User: The target is the HTH-type transcriptional regulator ImmR from Ruminiclostridium.

Target sequence: MNIGENLKYLRIQRNMTQKEIAKILGVATNTYTQYETNYRQPDIGTLVKLADYYMISLDILVGRMKFTA

Starting nanobody sequence: EVQLVESGGGLVQAGDSLRLSCTASGRRSDILFMAWFRQAPGKEREFVSVILLIFGRADYADSVRGRFSISADSAKNTVYLQMNSLKPEDTAVYYCAVIPRSSSTGIVDESSMKHWGQGTQVTVSS

Modelled complex:
């Protein structure tokens, strides 16, 4: 599941730099850039930090929609 | 409270296209998903399409995938369902519905919908 576009969209909507988000996550800026380009997948702890920071659920952060009839 | 108004339905021939609109009024910032369902005569209401408004991410029932396209215009508080290559089997009343932002999951089912529109009739003749 590639979430880099979601992360970029959320950051730009808040008018933030990659460096600023990386600092919040406690990662190097290059590591965060790799998340946005889908070169590296964030671990679960990092996903939780992102979800908490943006005040959305993990499902919404990763763009998961579960349809049940 | 959110109010939903559907429009754009009508009578068309097989192979034609229609675009349905669903306009939300009221506390629109509370909406997480907007979805289309449809109900043919004598049948149960079925899922058609959904859009996650924050990212514009969409999903579709298999029966319409590749023919229908859902989109949103946040400036107009409107979600559209573009229905191409229509078939007689698409004949139904089409309803829009919403899942509020207060829902914390990405689960999309009929029971999760809080508000429903009144519906718009689509009739596809052969």

Model: All structures and outcomes here are computed predictions, with no measurements behind them.

User: Numbering sequentially along each chain, would ordering F55L+G106I, in the nanobody's CDR2 and CDR3, give me a better binder than I have now?

Model: The starting design has no reliable pose, so the old contacts are unknown. Yes, a better binder is predicted, and this candidate becomes the parent for further changes. L55 rests against target N6 and L10, while I106 meets target D59 and R64 and forms a backbone-to-backbone hydrogen bond with target K66. Leucine may fit the helix better, and isoleucine adds packing surface, but neither change is tested alone.

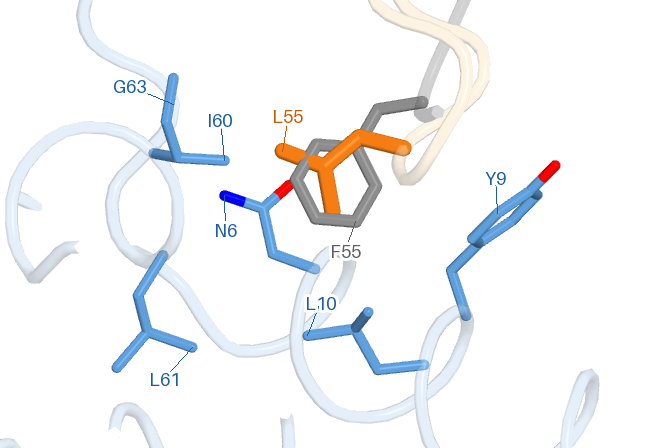
F55L beside target N6, Y9 and L10, with the old side chain gray, the new one orange and target residues blue. In every panel, a dashed line is a polar contact in that particular model; the text counts only contacts that most of the models share.

User: Binder L32, in CDR1, touches target I60, and binder L52, in CDR2, touches target I60 and M65. Does L32H+L52F bind better or worse than the parent?

Model: Far worse; predicted binding drops sharply. No dependable pose remains. A polar histidine may suit this hydrophobic patch poorly, or phenylalanine may crowd it.

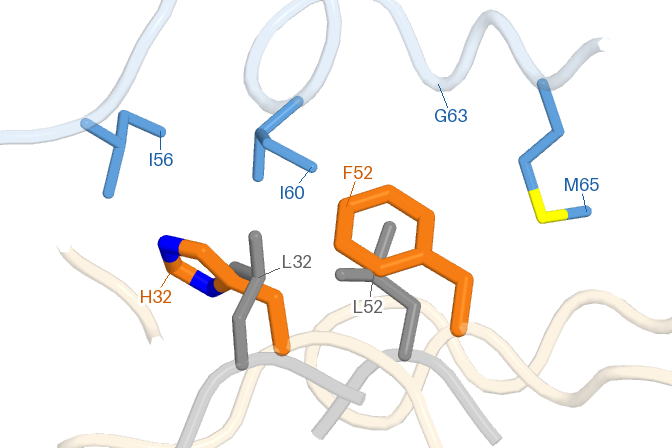
L32H+L52F near target I56, I60 and M65.

User: What is the expected affinity change for I106D, replacing the isoleucine that lies against target D59 and R64?

Model: A decrease is expected, and the binder's placement becomes uncertain. Aspartate probably sacrifices nonpolar packing while bringing a negative charge close to target D59.

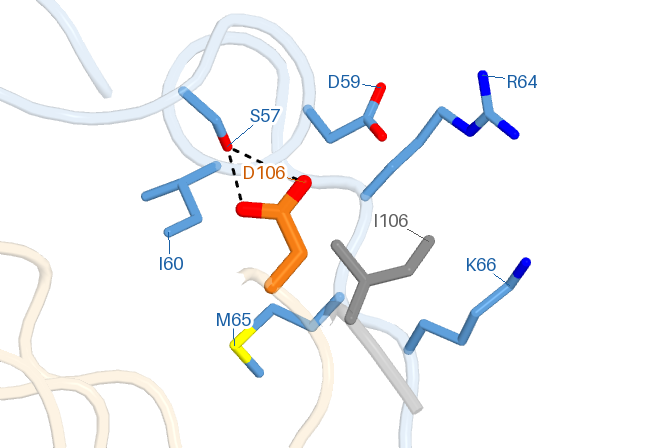
I106D among target D59, R64 and K66.

User: In CDR2, L53 grazes target Y9, and L55 sits against target N6 and L10. Would L53G+L55K give me a better binder?

Model: No, a far worse one is predicted, with no convincing docked arrangement. Lysine may put a charge against hydrophobic target L10, and glycine may loosen the loop; their effects cannot be separated.

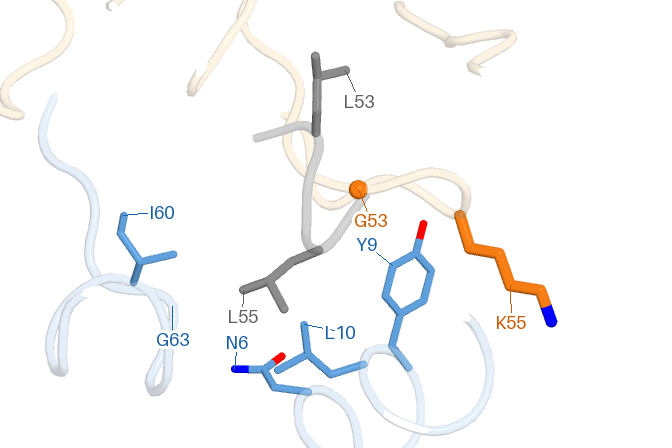
L53G+L55K laid onto the parent's pose, near target N6, Y9 and L10.

User: I'm considering I54V+D109S. I54, in CDR2, contacts target L10, while D109, in CDR3, only brushes target T68. Is binding better or worse?

Model: Neither; it is predicted to be about the same, so the parent stays. V54 lightly touches target Y9, L10, I56 and I60, and S109 still brushes target T68. Several light contacts may replace one firmer contact, and binder position 109 seems peripheral.

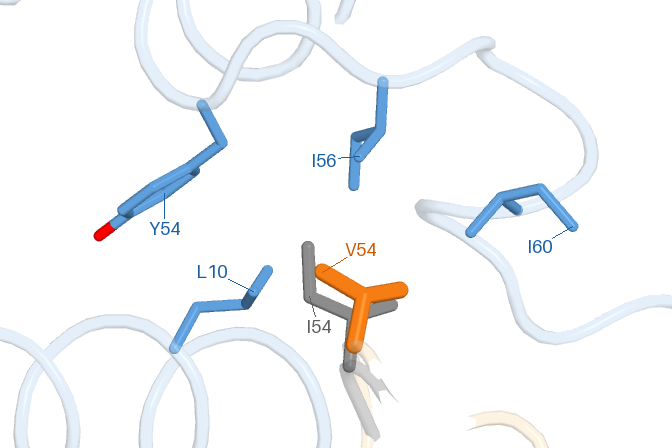
I54V beside target L10, I56 and I60.

User: Binder A58, in CDR2, has no consistent target contact, and I107, in CDR3, skims target K66. How is affinity expected to change with A58G+I107Q?

Model: An increase is predicted, and both changes carry forward. Q107 settles against target K66, and binder L52 gains contact with target G63. Glutamine may be a better neighbor for lysine, while G58, still without a steady contact, could let CDR2 adjust.

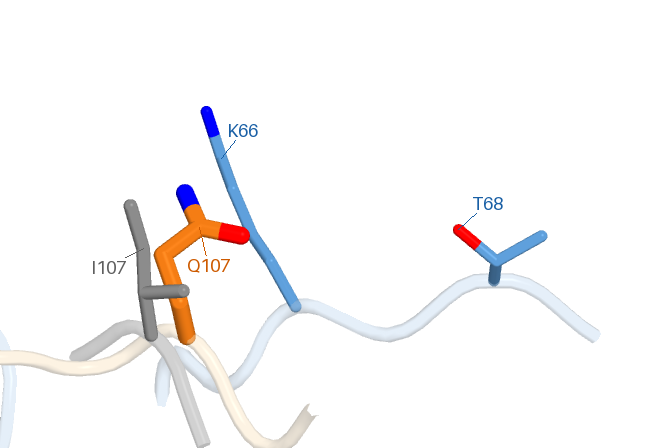
I107Q with target K66 and T68.

User: In CDR2, G56 grazes target Y9, while R57 hydrogen-bonds to target N6 and leans on target M65. Would ordering G56Q+R57K give me a better binder?

Model: Yes, by prediction, and it becomes the parent. Q56 lies against target Y9, while K57 only brushes target N6, G63 and M65. New packing on the tyrosine may outweigh the lost hydrogen bond, though the changes are judged together.

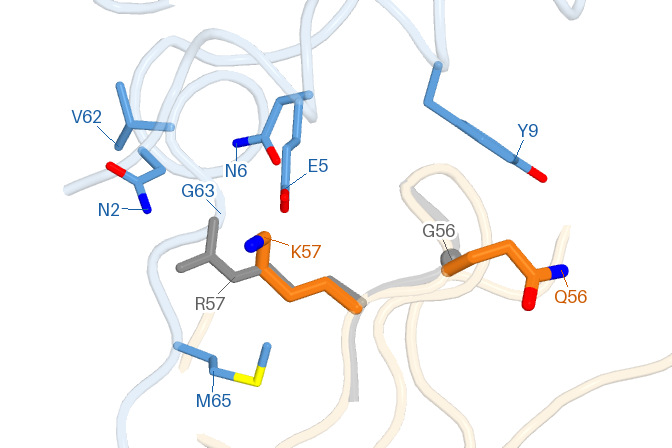
G56Q+R57K near target N6, Y9 and M65.

User: Binder L52 now touches target I60, G63 and M65, and binder I106 touches target D59, R64 and K66. Does L52M+I106T bind better or worse?

Model: Much worse; modelled binding falls steeply. M52 keeps the same partners. T106 retains the backbone bond but packs only against target D59. Binder F33, I54 and Q107 lose their packing on target I60, L10 and K66 respectively, although I54 picks up target I60. The smaller, polar threonine or the more flexible methionine may shift the whole interface.

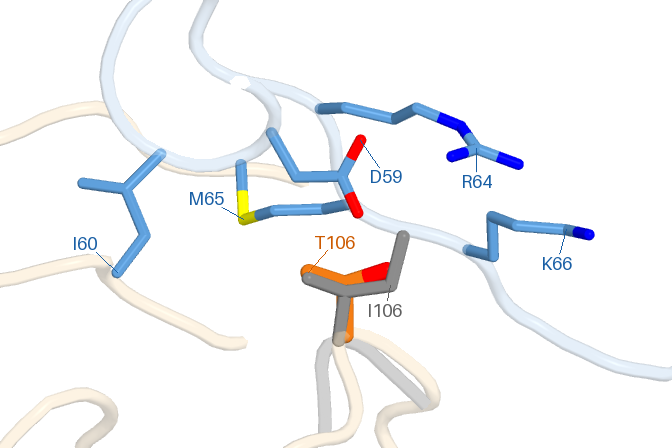
I106T beside target D59, R64 and K66.

User: F33, in CDR1, rests on target I60 and M65. What affinity change is expected for F33Y?

Model: A predicted decrease. Y33 keeps both contacts and adds a hydrogen bond to the backbone of target R64. That bond may not repay the cost of pulling the hydroxyl out of water.

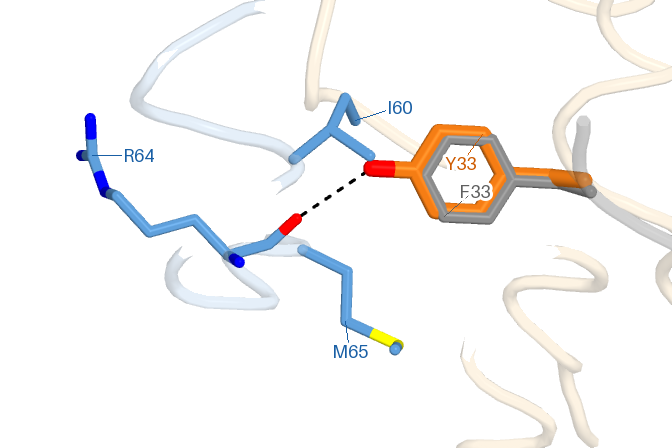
F33Y with target I60, R64 and M65.

User: Would L55D, replacing the leucine against target N6 and L10, give me a better binder?

Model: No, the prediction is a far worse binder, without a trustworthy pose. This single change suggests that the surface around target L10 needs a nonpolar partner, consistent with the earlier candidate carrying lysine here.

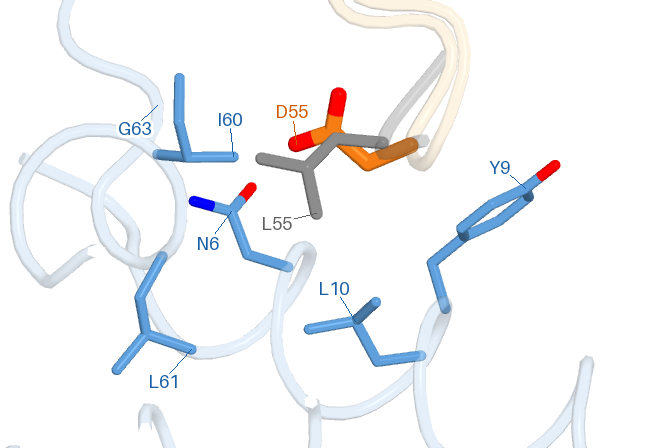
L55D laid onto the parent's pose, near target N6, L10 and I60.

User: F33V removes the ring that meets target I60 and M65. Does it bind better or worse than the parent?

Model: Far worse, as computed. V33 makes no lasting target contact. Binder I106 trades packing on target K66 for target M65, and binder V108 gains target F67. Valine is probably too short to reach the patch that phenylalanine covers.

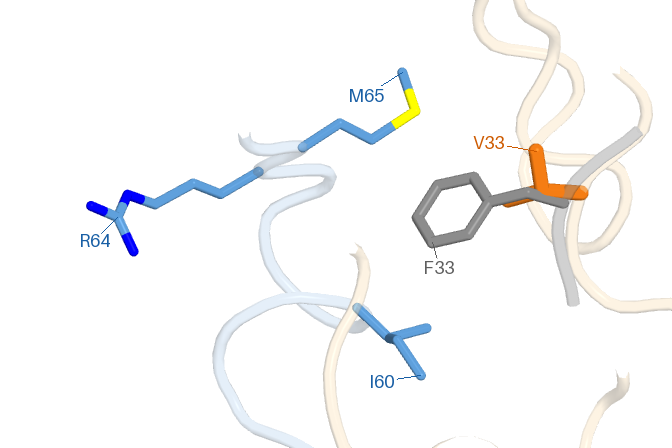
F33V near target I60, R64 and M65.

User: Binder L32 contacts target I60, and binder I106 contacts target D59, R64 and K66. What is the expected affinity change for L32I+I106V?

Model: A decrease is expected. Both positions keep their partners, the backbone bond survives, and binder K57 gains a hydrogen bond to target N6. The contacts do not explain the drop; finer differences in shape may matter.

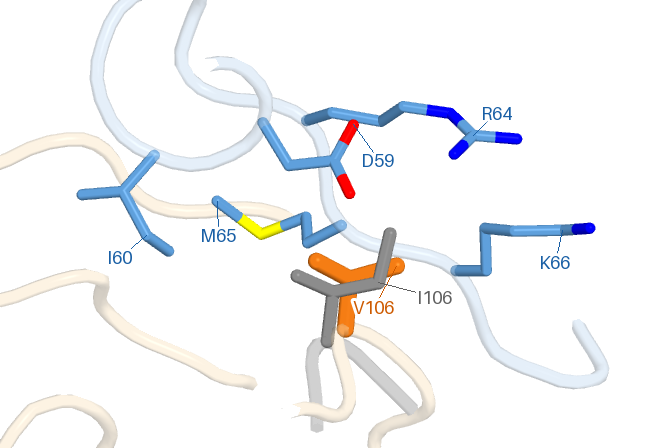
I106V among target D59, R64 and K66.

User: Binder F33 covers target I60 and M65, while binder K57 skims target N6, G63 and M65. Would ordering F33I+K57R give me a better binder?

Model: No, a much worse one is predicted. R57 regains its hydrogen bond to target N6, but I33 holds only target M65. Losing the ring is a plausible cause, given F33V, although this pair does not isolate it.

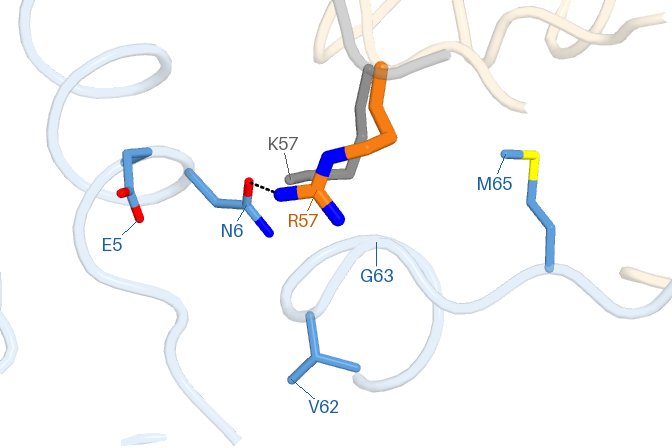
K57R beside target N6, G63 and M65.

User: Binder L32 and L52 share target I60, and L52 also reaches target G63 and M65. Is binding better or worse with L32F+L52W?

Model: Far worse in the prediction, which no longer places the binder reliably. Both replacements are hydrophobic, so excess bulk around target I60 is a likely problem.

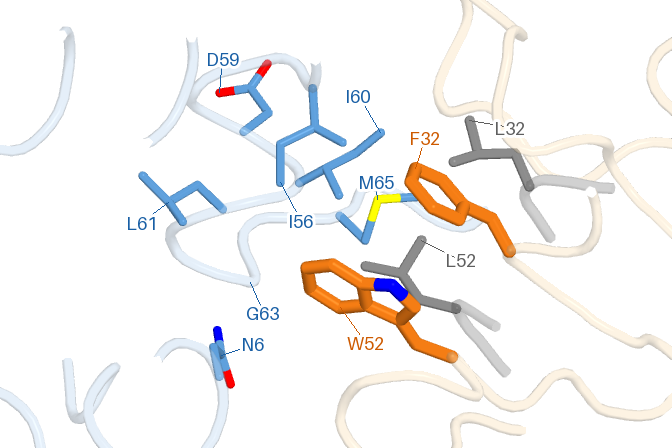
L32F+L52W near target I60, G63 and M65.

User: What affinity change is expected for L32V+I106F, replacing the leucine on target I60 and the isoleucine on target D59, R64 and K66?

Model: A large predicted decrease. V32 and F106 keep those contacts and the backbone bond, but binder F33 loses target I60. Shrinking one side chain while enlarging the other may alter how the binder sits.

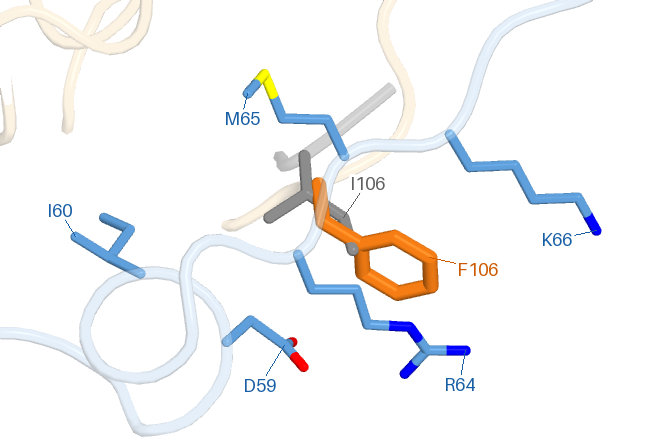
I106F with target D59, I60, R64 and K66.

User: The binder's own D59, in CDR2, lies against target F67. Would D59G give me a better binder?

Model: Yes, a better binder is predicted, and the change is kept. G59 only grazes target M65 and F67. Removing a charge beside these hydrophobic residues may help, as may a more flexible backbone.

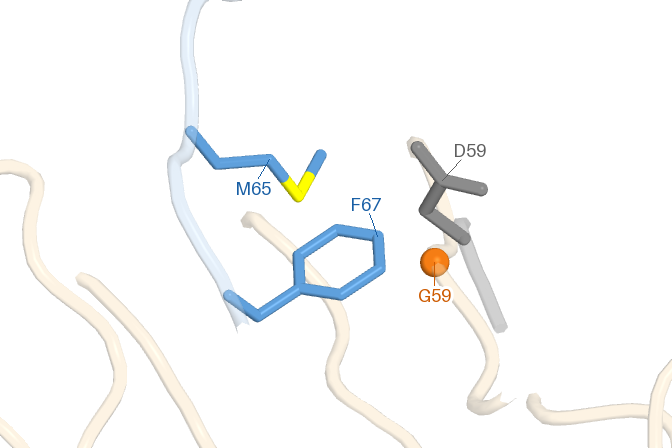
Binder D59G beside target M65 and F67.

User: Which design is best overall?

Model: The one carrying F55L+G56Q+R57K+A58G+D59G+G106I+I107Q. It has a confidently modelled interface and is predicted to bind far better than the start.

Final sequence: EVQLVESGGGLVQAGDSLRLSCTASGRRSDILFMAWFRQAPGKEREFVSVILLILQKGGYADSVRGRFSISADSAKNTVYLQMNSLKPEDTAVYYCAVIPRSSSTIQVDESSMKHWGQGTQVTVSS

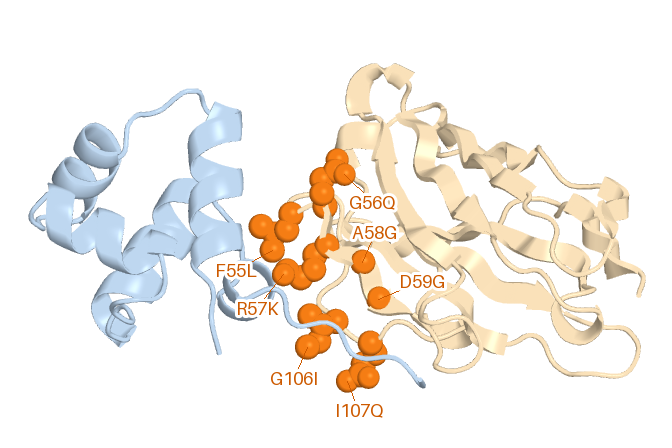
The whole final complex, with the target pale blue, the binder pale orange and side chains that differ from the start as orange spheres.

User: What does this target want from a binder?

Model: The predictions favor closely fitted hydrophobic side chains over target I60 and M65, supplied by binder L32, F33 and L52. Phenylalanine is preferred at 33 over both tyrosine and valine; the evidence for the two leucines comes only from paired changes. Binder I54 and L55 cover target L10, with Q56 against target Y9. Binder F47 and V50 meet target F67, where glycine is favored over aspartate at nearby binder position 59.

In CDR3, the predictions favor isoleucine at 106, against target D59, R64 and K66, with glutamine at 107. Backbone hydrogen bonds join binder I106 and V108 to target K66, and binder D62 to target A69, while binder R101 bonds to the backbone of target M55.

The predictions argue against charge at binder positions 55 and 106, rings at 32 and 52 together, and smaller side chains at 33. They also favor preserving the nonpolar fit over gaining a hydrogen bond at its expense.